# Tuning a minibinder against the UPF0301 protein AUJ55_03205

The target is AUJ55_03205, a UPF0301 family protein from Pseudomonadota, though the sequence used may cover just one domain. Its binding site combines strands, loops and parts of helices, with both hydrophobic and charged side chains.

Target sequence: MTSTQAAFLSLSGRMLIAMPALEDPNFHKAVVLICEHTPEGALGLIVNRPVATYTVGQALAQMGIDCHNPAVAARFIYWGGPVQGEVGSVLHRPLGQWHTTLAVETTNTGMTVSRDILEAITQGEGPRDFMLMTGYAGWGEGQLEEEIKENTWIVAPFASEVLFDQRPELRWEAALDSMGIDREYEGHA

The starting binder has 67 residues, with two helices and two strands: RRPETPAEARERRRLARIFRAFLERMAAASGREGPELIVFPRDPDGRRVLQVVLFTAEELDAFLERP

Computed backbone of the complex, before any changes:
Amino acid sequence: MTSTQAAFLSLSGRMLIAMPALEDPNFHKAVVLICEHTPEGALGLIVNRPVATYTVGQALAQMGIDCHNPAVAARFIYWGGPVQGEVGSVLHRPLGQWHTTLAVETTNTGMTVSRDILEAITQGEGPRDFMLMTGYAGWGEGQLEEEIKENTWIVAPFASEVLFDQRPELRWEAALDSMGIDREYEGHA
Amino acid sequence: RRPETPAEARERRRLARIFRAFLERMAAASGREGPELIVFPRDPDGRRVLQVVLFTAEELDAFLERP
């Protein structure tokens, strides 16, 4: 029996853009960064779902930590997806050197779960751009591949500007624009 | 809120194991004895305390198996 190790096409670092017909309310018009994609499954973070009632400053205060940068403290917590809502992470650029980081391909972007990034953020020494996430999106073996075959998602190349430089409510349309797709005139913000 | 079905529980656990494998790889690279994880509190009584927890392997398994 022969194993074919070189055939797997990883989508790590790609963005998934929810097609309008996707009816799952968890992912309606979602933009998802695929942080890791292996033959065993995929892990992603929704990047356009801020939790409007919960800020970074509030979360850090719960830990007994005063954030000294008002602009950082005012940022919203993001809902990263429907799986395990107690699991926190920080999606950030640049990659930096944090203790427990998944480097997202060669994108200079990381997903960090260790305390050191939170401490750095409160001291004004954190990554310049970040989203503090609760929960994540996950796909089991073969699931993401099947959803793409069924046209559930548009697969877009990594676009750092979409993730970090655009306001979350505009990211879905910005992700489409990053692909160079001609948009219909009208109806876009 | 309706109870989780057995199929939904199986899927959640399967996805949690994928995440756990990620944490194990990253913790091994860091040299720590177990993964450190940012944890948003479950809020059954309206109390919310964000924390960072250094898990043992058994504690992590138990944490990730929760619905």

All structures and outcomes here are computer predictions, not laboratory measurements. Each mutant is built from the current lead, initially the starting binder, and compared with it.

## A21M and Q51R

Binder Ala21, in the first helix, has no steady target contact, and Gln51, in the second strand, only grazes target Met63. What do the longer side chains of A21M and Q51R do?

Result: The mutant scores above the starting binder and becomes the current lead. Arg51 hydrogen-bonds to the backbone of target Gln62, while Met21 finds no steady partner in this model. Arginine's reach may help, but neither mutation is tested alone.

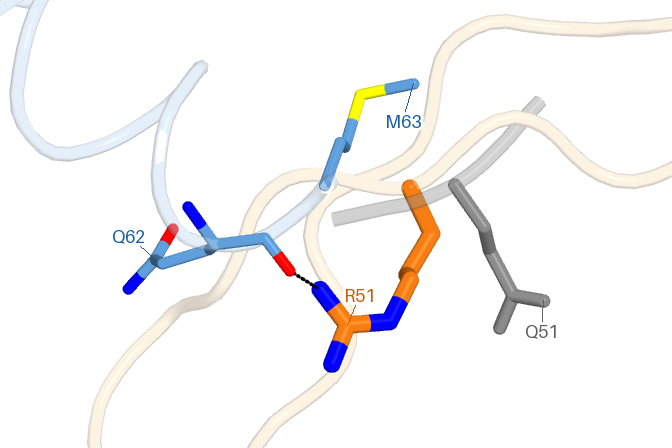
Q51R near target Gln62 and Met63, with the old side chain gray, the new one orange and target residues blue. Dashes in these pictures mark polar contacts in a single prediction; only those that persist from model to model count as bonds in the text.

## F40H and F63W

Binder loop residue Phe40 nestles among target Tyr54, Ile77, Glu86, Gly88 and Leu132 to Thr134. Phe63, in the binder's second helix, rests against target Glu86 and Val87. Can F40H and F63W stand in for these rings?

Result: The mutant ranks far worse and cannot be placed reliably on the target. Histidine may be too polar for the largely hydrophobic pocket, or tryptophan too bulky for its spot.

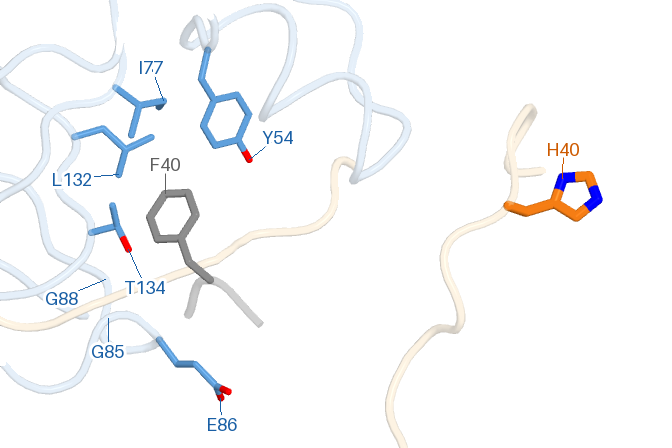
F40H, laid onto the earlier pose, amid target Tyr54, Ile77, Glu86 and Leu132.

## R51Y and F63L

R51Y replaces the binder arginine bonded to target Gln62, and F63L the ring beside target Glu86 and Val87. How does this pair fare?

Result: Predicted binding is far weaker, with no dependable bound structure. Losing the hydrogen bond, the broad aromatic surface or both could be responsible.

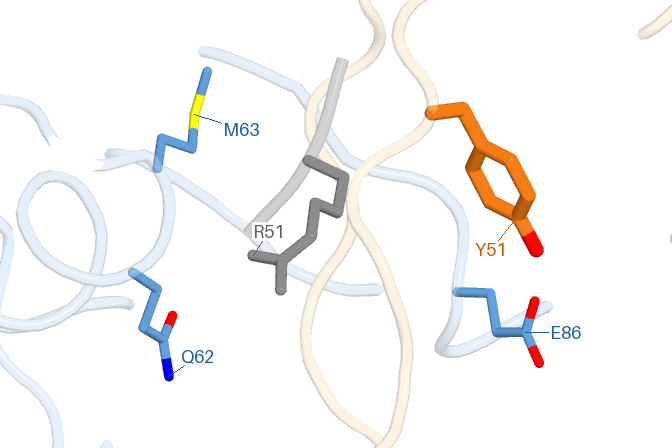
R51Y, laid onto the earlier pose, near target Gln62, Met63 and Glu86.

## S30Q and F63D

Ser30, in the binder's first helix, brushes target His99, while binder Phe63 lies against target Glu86 and Val87. What follows from S30Q and F63D?

Result: This mutant scores far below the current lead, and its placement is uncertain. Aspartate would bring negative charge near target Glu86. Every replacement of Phe63 does badly, suggesting that the ring matters, although each comes with another mutation.

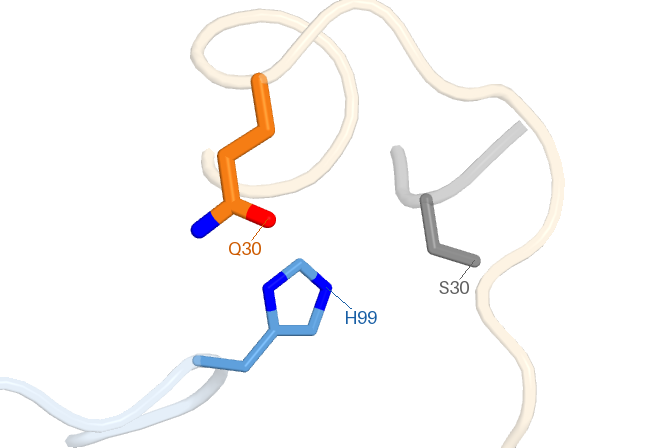
S30Q, laid onto the earlier pose, beside target His99.

## L37D and V52I

On the binder's strands, Leu37 touches target Val113, and Val52 touches target Met63 and Arg115. How do L37D and V52I affect the fit?

Result: The pair ranks far worse, yielding no trustworthy complex. Isoleucine adds just one carbon, so the likelier culprit is aspartate, a poor strand former that puts charge against a hydrophobic surface.

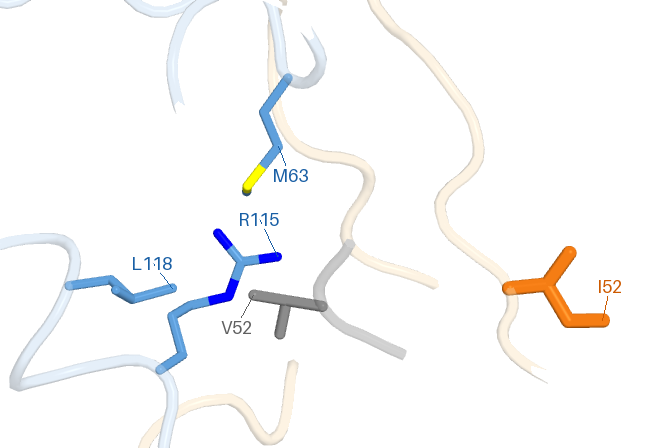
V52I, laid onto the earlier pose, near target Met63, Arg115 and Leu118.

## A27N and V49A

Binder Ala27, in the first helix, skims target Thr100, and loop residue Val49 leans on target Gln62. What happens with A27N and V49A?

Result: The mutant is predicted to bind more tightly and takes over as the current lead. Both positions keep their partners. Elsewhere, binder Phe22, Met26 and Leu37 gain contact with target Gly41, Val113 and Val87, respectively, while some other contacts fade. The binder may be settling differently, for reasons neither mutated site reveals.

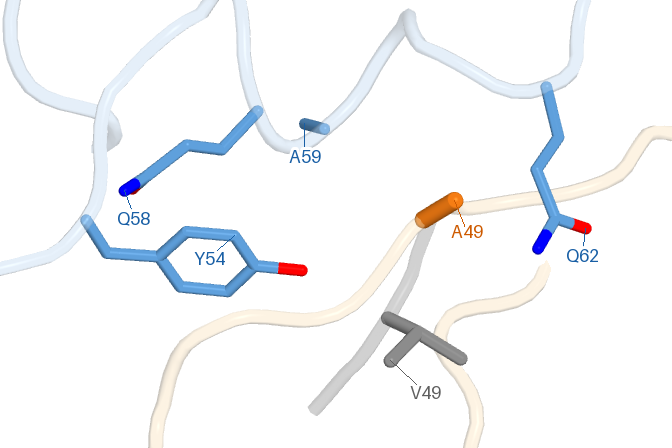
V49A near target Tyr54, Gln58, Ala59 and Gln62.

## P3E and P35Y

Neither binder Pro3, in the opening loop, nor Pro35, in the first strand, steadily touches the target. Do P3E and P35Y make a difference?

Result: The mutant ranks better and becomes the current lead. Neither new residue makes steady contact, though binder Leu50 gains target Met63. The contacts say little about why, but tyrosine generally suits a strand better than proline.

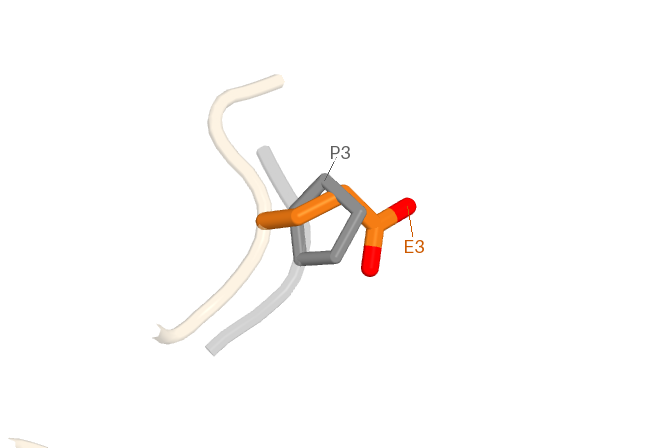
P3E, with no target residue close enough to be drawn.

## M26N and E36L

Met26, in the binder's first helix, spans target Thr100, Thr101, Leu102 and Val113. Binder Glu36, in the first strand, lies along target Ser114 and Arg115. What comes of M26N and E36L?

Result: The score falls far below the current lead's. Asn26 keeps only Thr100, and Leu36 only Ser114. Asparagine is probably too short and polar to cover methionine's patch, and leucine gives up a charge that complements Arg115.

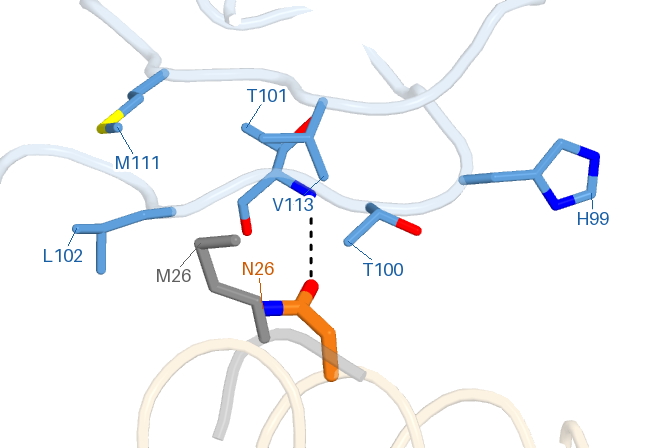
M26N near target Thr100, Thr101, Leu102 and Val113.

## R47E and R48K

In a binder loop, Arg47 grazes target Gln62, while Arg48 hydrogen-bonds to the backbone of target Thr53 and both bonds to and rests against Tyr54. How much do R47E and R48K change?

Result: The mutant ranks about the same, so the current lead stays. Neither new residue holds a steady contact, and binder Leu50 loses some partners. These arginines' contacts appear dispensable, perhaps because exposed polar groups can bond to water instead.

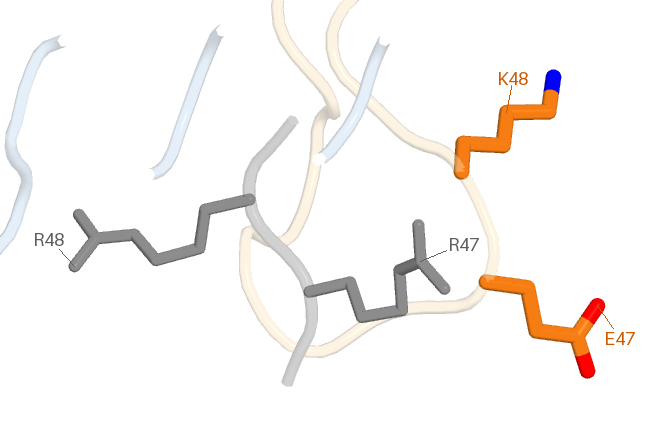
R48K and R47E, with the old binder laid onto the new pose and no target residue close enough to be drawn.

## P41N and L64F

Binder loop residue Pro41 lightly touches target Tyr54 and Glu86. Leu64, in the second helix, hydrogen-bonds through its backbone to target Gln84. Where do P41N and L64F leave the design?

Result: Binding is predicted to be weaker. Phe64 lies against Gln84 without the hydrogen bond, Asn41 merely brushes Glu86, and binder Arg42 loses its salt bridge to Glu86. Removing proline may loosen the loop that positions this arginine.

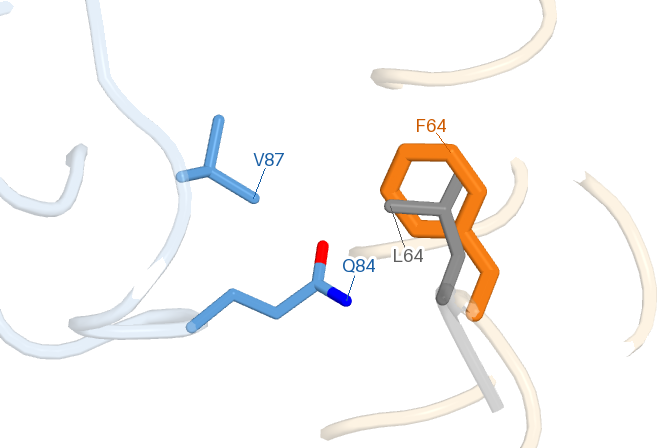
L64F beside target Gln84 and Val87.

## F19V and V52D

Phe19, in the binder's first helix, sits against target Leu43, Val87 and Tyr136, and binder Val52 meets target Arg115. What is the effect of F19V and V52D?

Result: The mutant scores far below the current lead. Val19 keeps Leu43 and Tyr136 and picks up Val83 and Gln84, but loses Val87. Asp52 forms a salt bridge with Arg115, yet sits close to target Glu119. Repulsion there and a less well filled hydrophobic hollow may outweigh the new bridge.

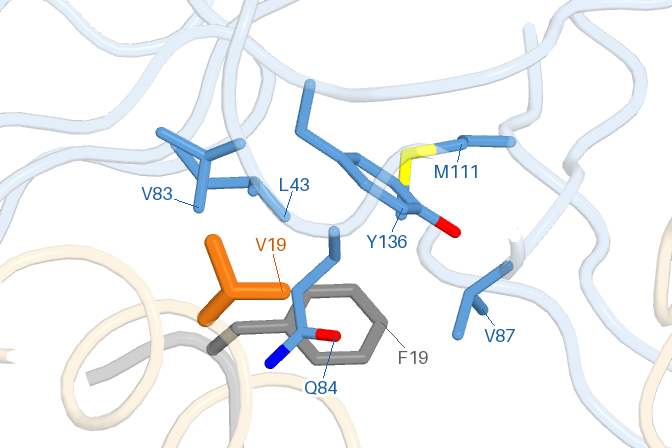
F19V among target Leu43, Val83, Gln84, Val87 and Tyr136.

## L15I and R32T

Leu15, in the binder's first helix, contacts target Val83, Gly138 and Trp139, while loop residue Arg32 skims target His99. How does the binder respond to L15I and R32T?

Result: It ranks worse. Ile15 keeps leucine's partners and adds Tyr136, while Thr32 has none. Binder Phe22 and Met26 lose target Ala42 and Val113, so isoleucine's branching near the backbone may shift the helix, though R32T could also contribute.

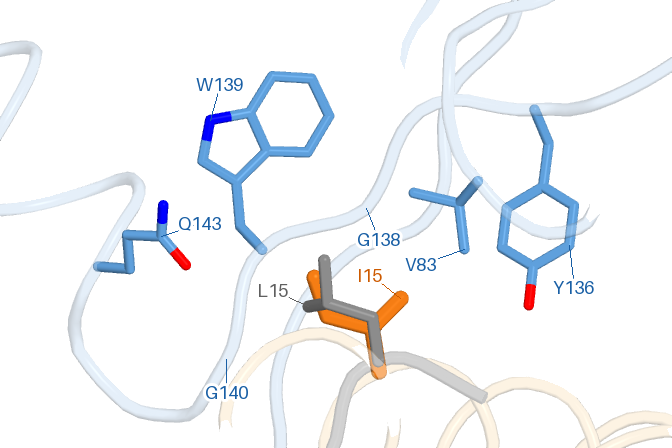
L15I near target Val83, Tyr136, Gly138 and Trp139.

## E11N and L64H

Glu11, in the binder's first helix, just reaches target Gln143, and the backbone of binder Leu64 bonds to target Gln84. What do E11N and L64H bring?

Result: The mutant is predicted to bind far more weakly. His64 hydrogen-bonds to Gln84, Asn11 has no steady contact, and binder Met26 slips off target Thr100 and Val113. These changes do not readily explain so large a drop.

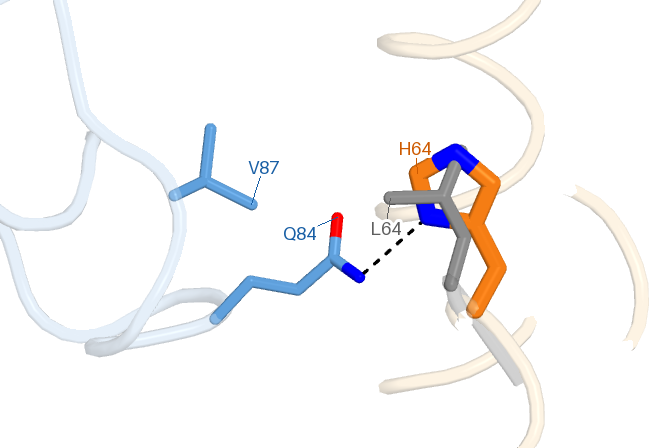
L64H beside target Gln84 and Val87.

## A49P and L64F

Binder Ala49 sits in a loop against target Gln62, and binder Leu64 has its backbone bond to target Gln84. How does L64F do when paired with A49P?

Result: The pair scores below the current lead. Pro49 still touches Gln62, and Phe64 again trades the bond for packing. Binder Leu50 loses its backbone hydrogen bond to target Ala59 and its contacts with Leu60 and Leu118, possibly because proline constrains the loop. L64F, shared with another weaker mutant, is also suspect.

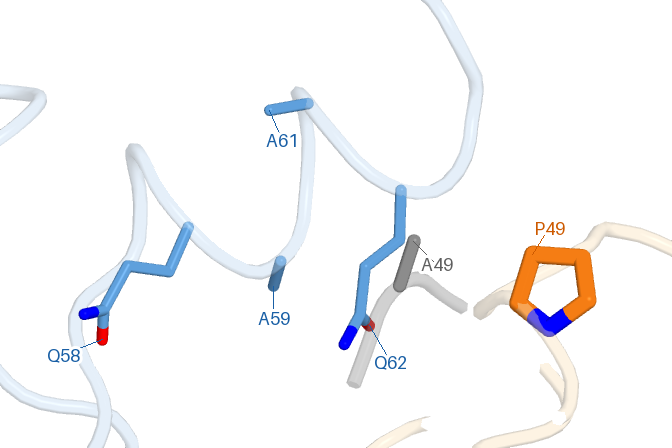
A49P near target Gln58, Ala59, Ala61 and Gln62.

## M26H and R48V

Binder Met26 covers target Thr100 to Leu102 and Val113, while binder Arg48 engages target Thr53 and Tyr54. How do M26H and R48V compare?

Result: The mutant ranks worse. His26 hydrogen-bonds to the backbone of Thr101 and touches Leu102, but loses Thr100 and Val113. Val48 retains only packing against Tyr54. Since an earlier mutant loses Arg48's contacts at no evident cost, reduced hydrophobic coverage at position 26 seems the likelier cause.

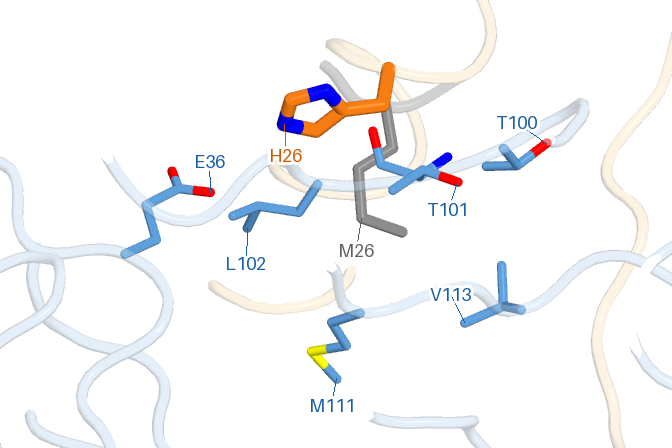
M26H near target Thr100, Thr101, Leu102 and Val113.

## F22M and I38A

Phe22, in the binder's first helix, lies over target Glu36 and Gly41 to Leu43. Ile38, in the first strand, pairs backbones with target Gly88 and Val113 and also touches Ser89 and Leu118. What do F22M and I38A do here?

Result: Predicted binding is far weaker, and no reliable docked arrangement emerges. Alanine can still form backbone bonds, but probably leaves a cavity and favors a strand less. Methionine also lacks phenylalanine's flat face, so either mutation could contribute.

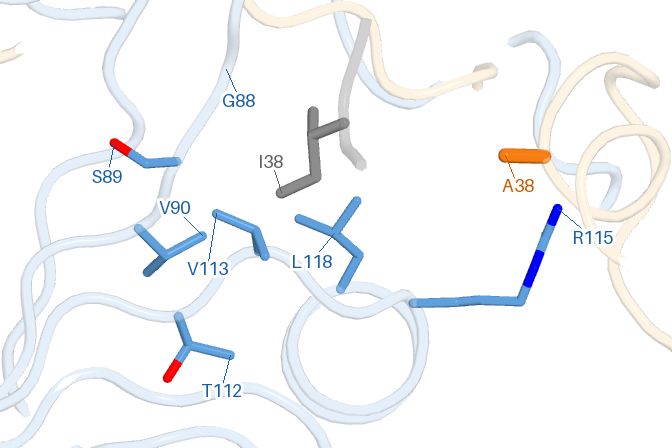
I38A, laid onto the earlier pose, near target Gly88, Ser89, Val113 and Leu118.

## I18H and F40Q

Ile18, in the binder's first helix, touches target Gly41 and Gly140, and binder Phe40 fills the pocket around target Tyr54, Ile77 and Leu132. What happens under I18H and F40Q?

Result: The mutant scores far below the current lead. His18 trades Gly140 for Ala42. Gln40 keeps the backbone bond to target Glu86 and hydrogen-bonds to Tyr54, but its packing shrinks to Thr134. Together with F40H, this suggests that polar groups cannot replace the phenyl ring, though neither mutation is tested alone.

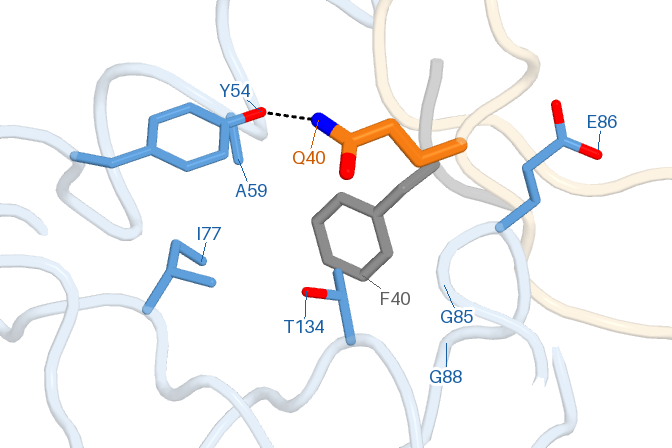
F40Q amid target Tyr54, Ile77, Glu86 and Thr134.

## The final design

The best design carries A21M, Q51R, A27N, V49A, P3E and P35Y. It ranks far better than the starting binder, and its interface is predicted with confidence.

Final sequence: RREETPAEARERRRLARIFRMFLERMNAASGREGYELIVFPRDPDGRRALRVVLFTAEELDAFLERP

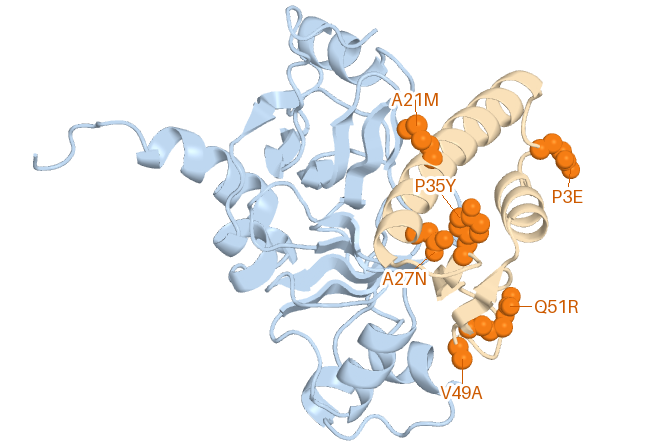
The final complex, with the target pale blue, the binder pale orange and side chains that differ from the start as orange spheres.

## What this target wants from a binder

The predictions favor keeping the hydrophobic core and tuning its surroundings, although paired mutations leave individual contributions uncertain. On the binder's first helix, they favor aromatic Phe19 and Phe22 around target Leu43, Leu15 by target Trp139, and long, nonpolar Met26 reaching target Leu102 and Val113. Binder Leu37 and Ile38 supply a hydrophobic strand, whose backbone bonds to target Gly88 and Val113. Binder Phe40 fills the pocket by target Tyr54 and Leu132, and Phe63 lies against target Glu86.

Around this core, the favored binder keeps Leu50 against the target helix bearing Ala59, Leu64 beside target Gln84, and salt bridges from Arg25 to target Glu36 and from Arg42 and Arg66 to target Glu86. The gains come with mutations at or beyond the rim, and binder positions 47 and 48 tolerate some change.

The predictions disfavor smaller or polar residues in the core and aspartate at binder positions 37, 52 or 63. Mutants that gain a hydrogen bond or salt bridge while giving up hydrophobic packing rank worse.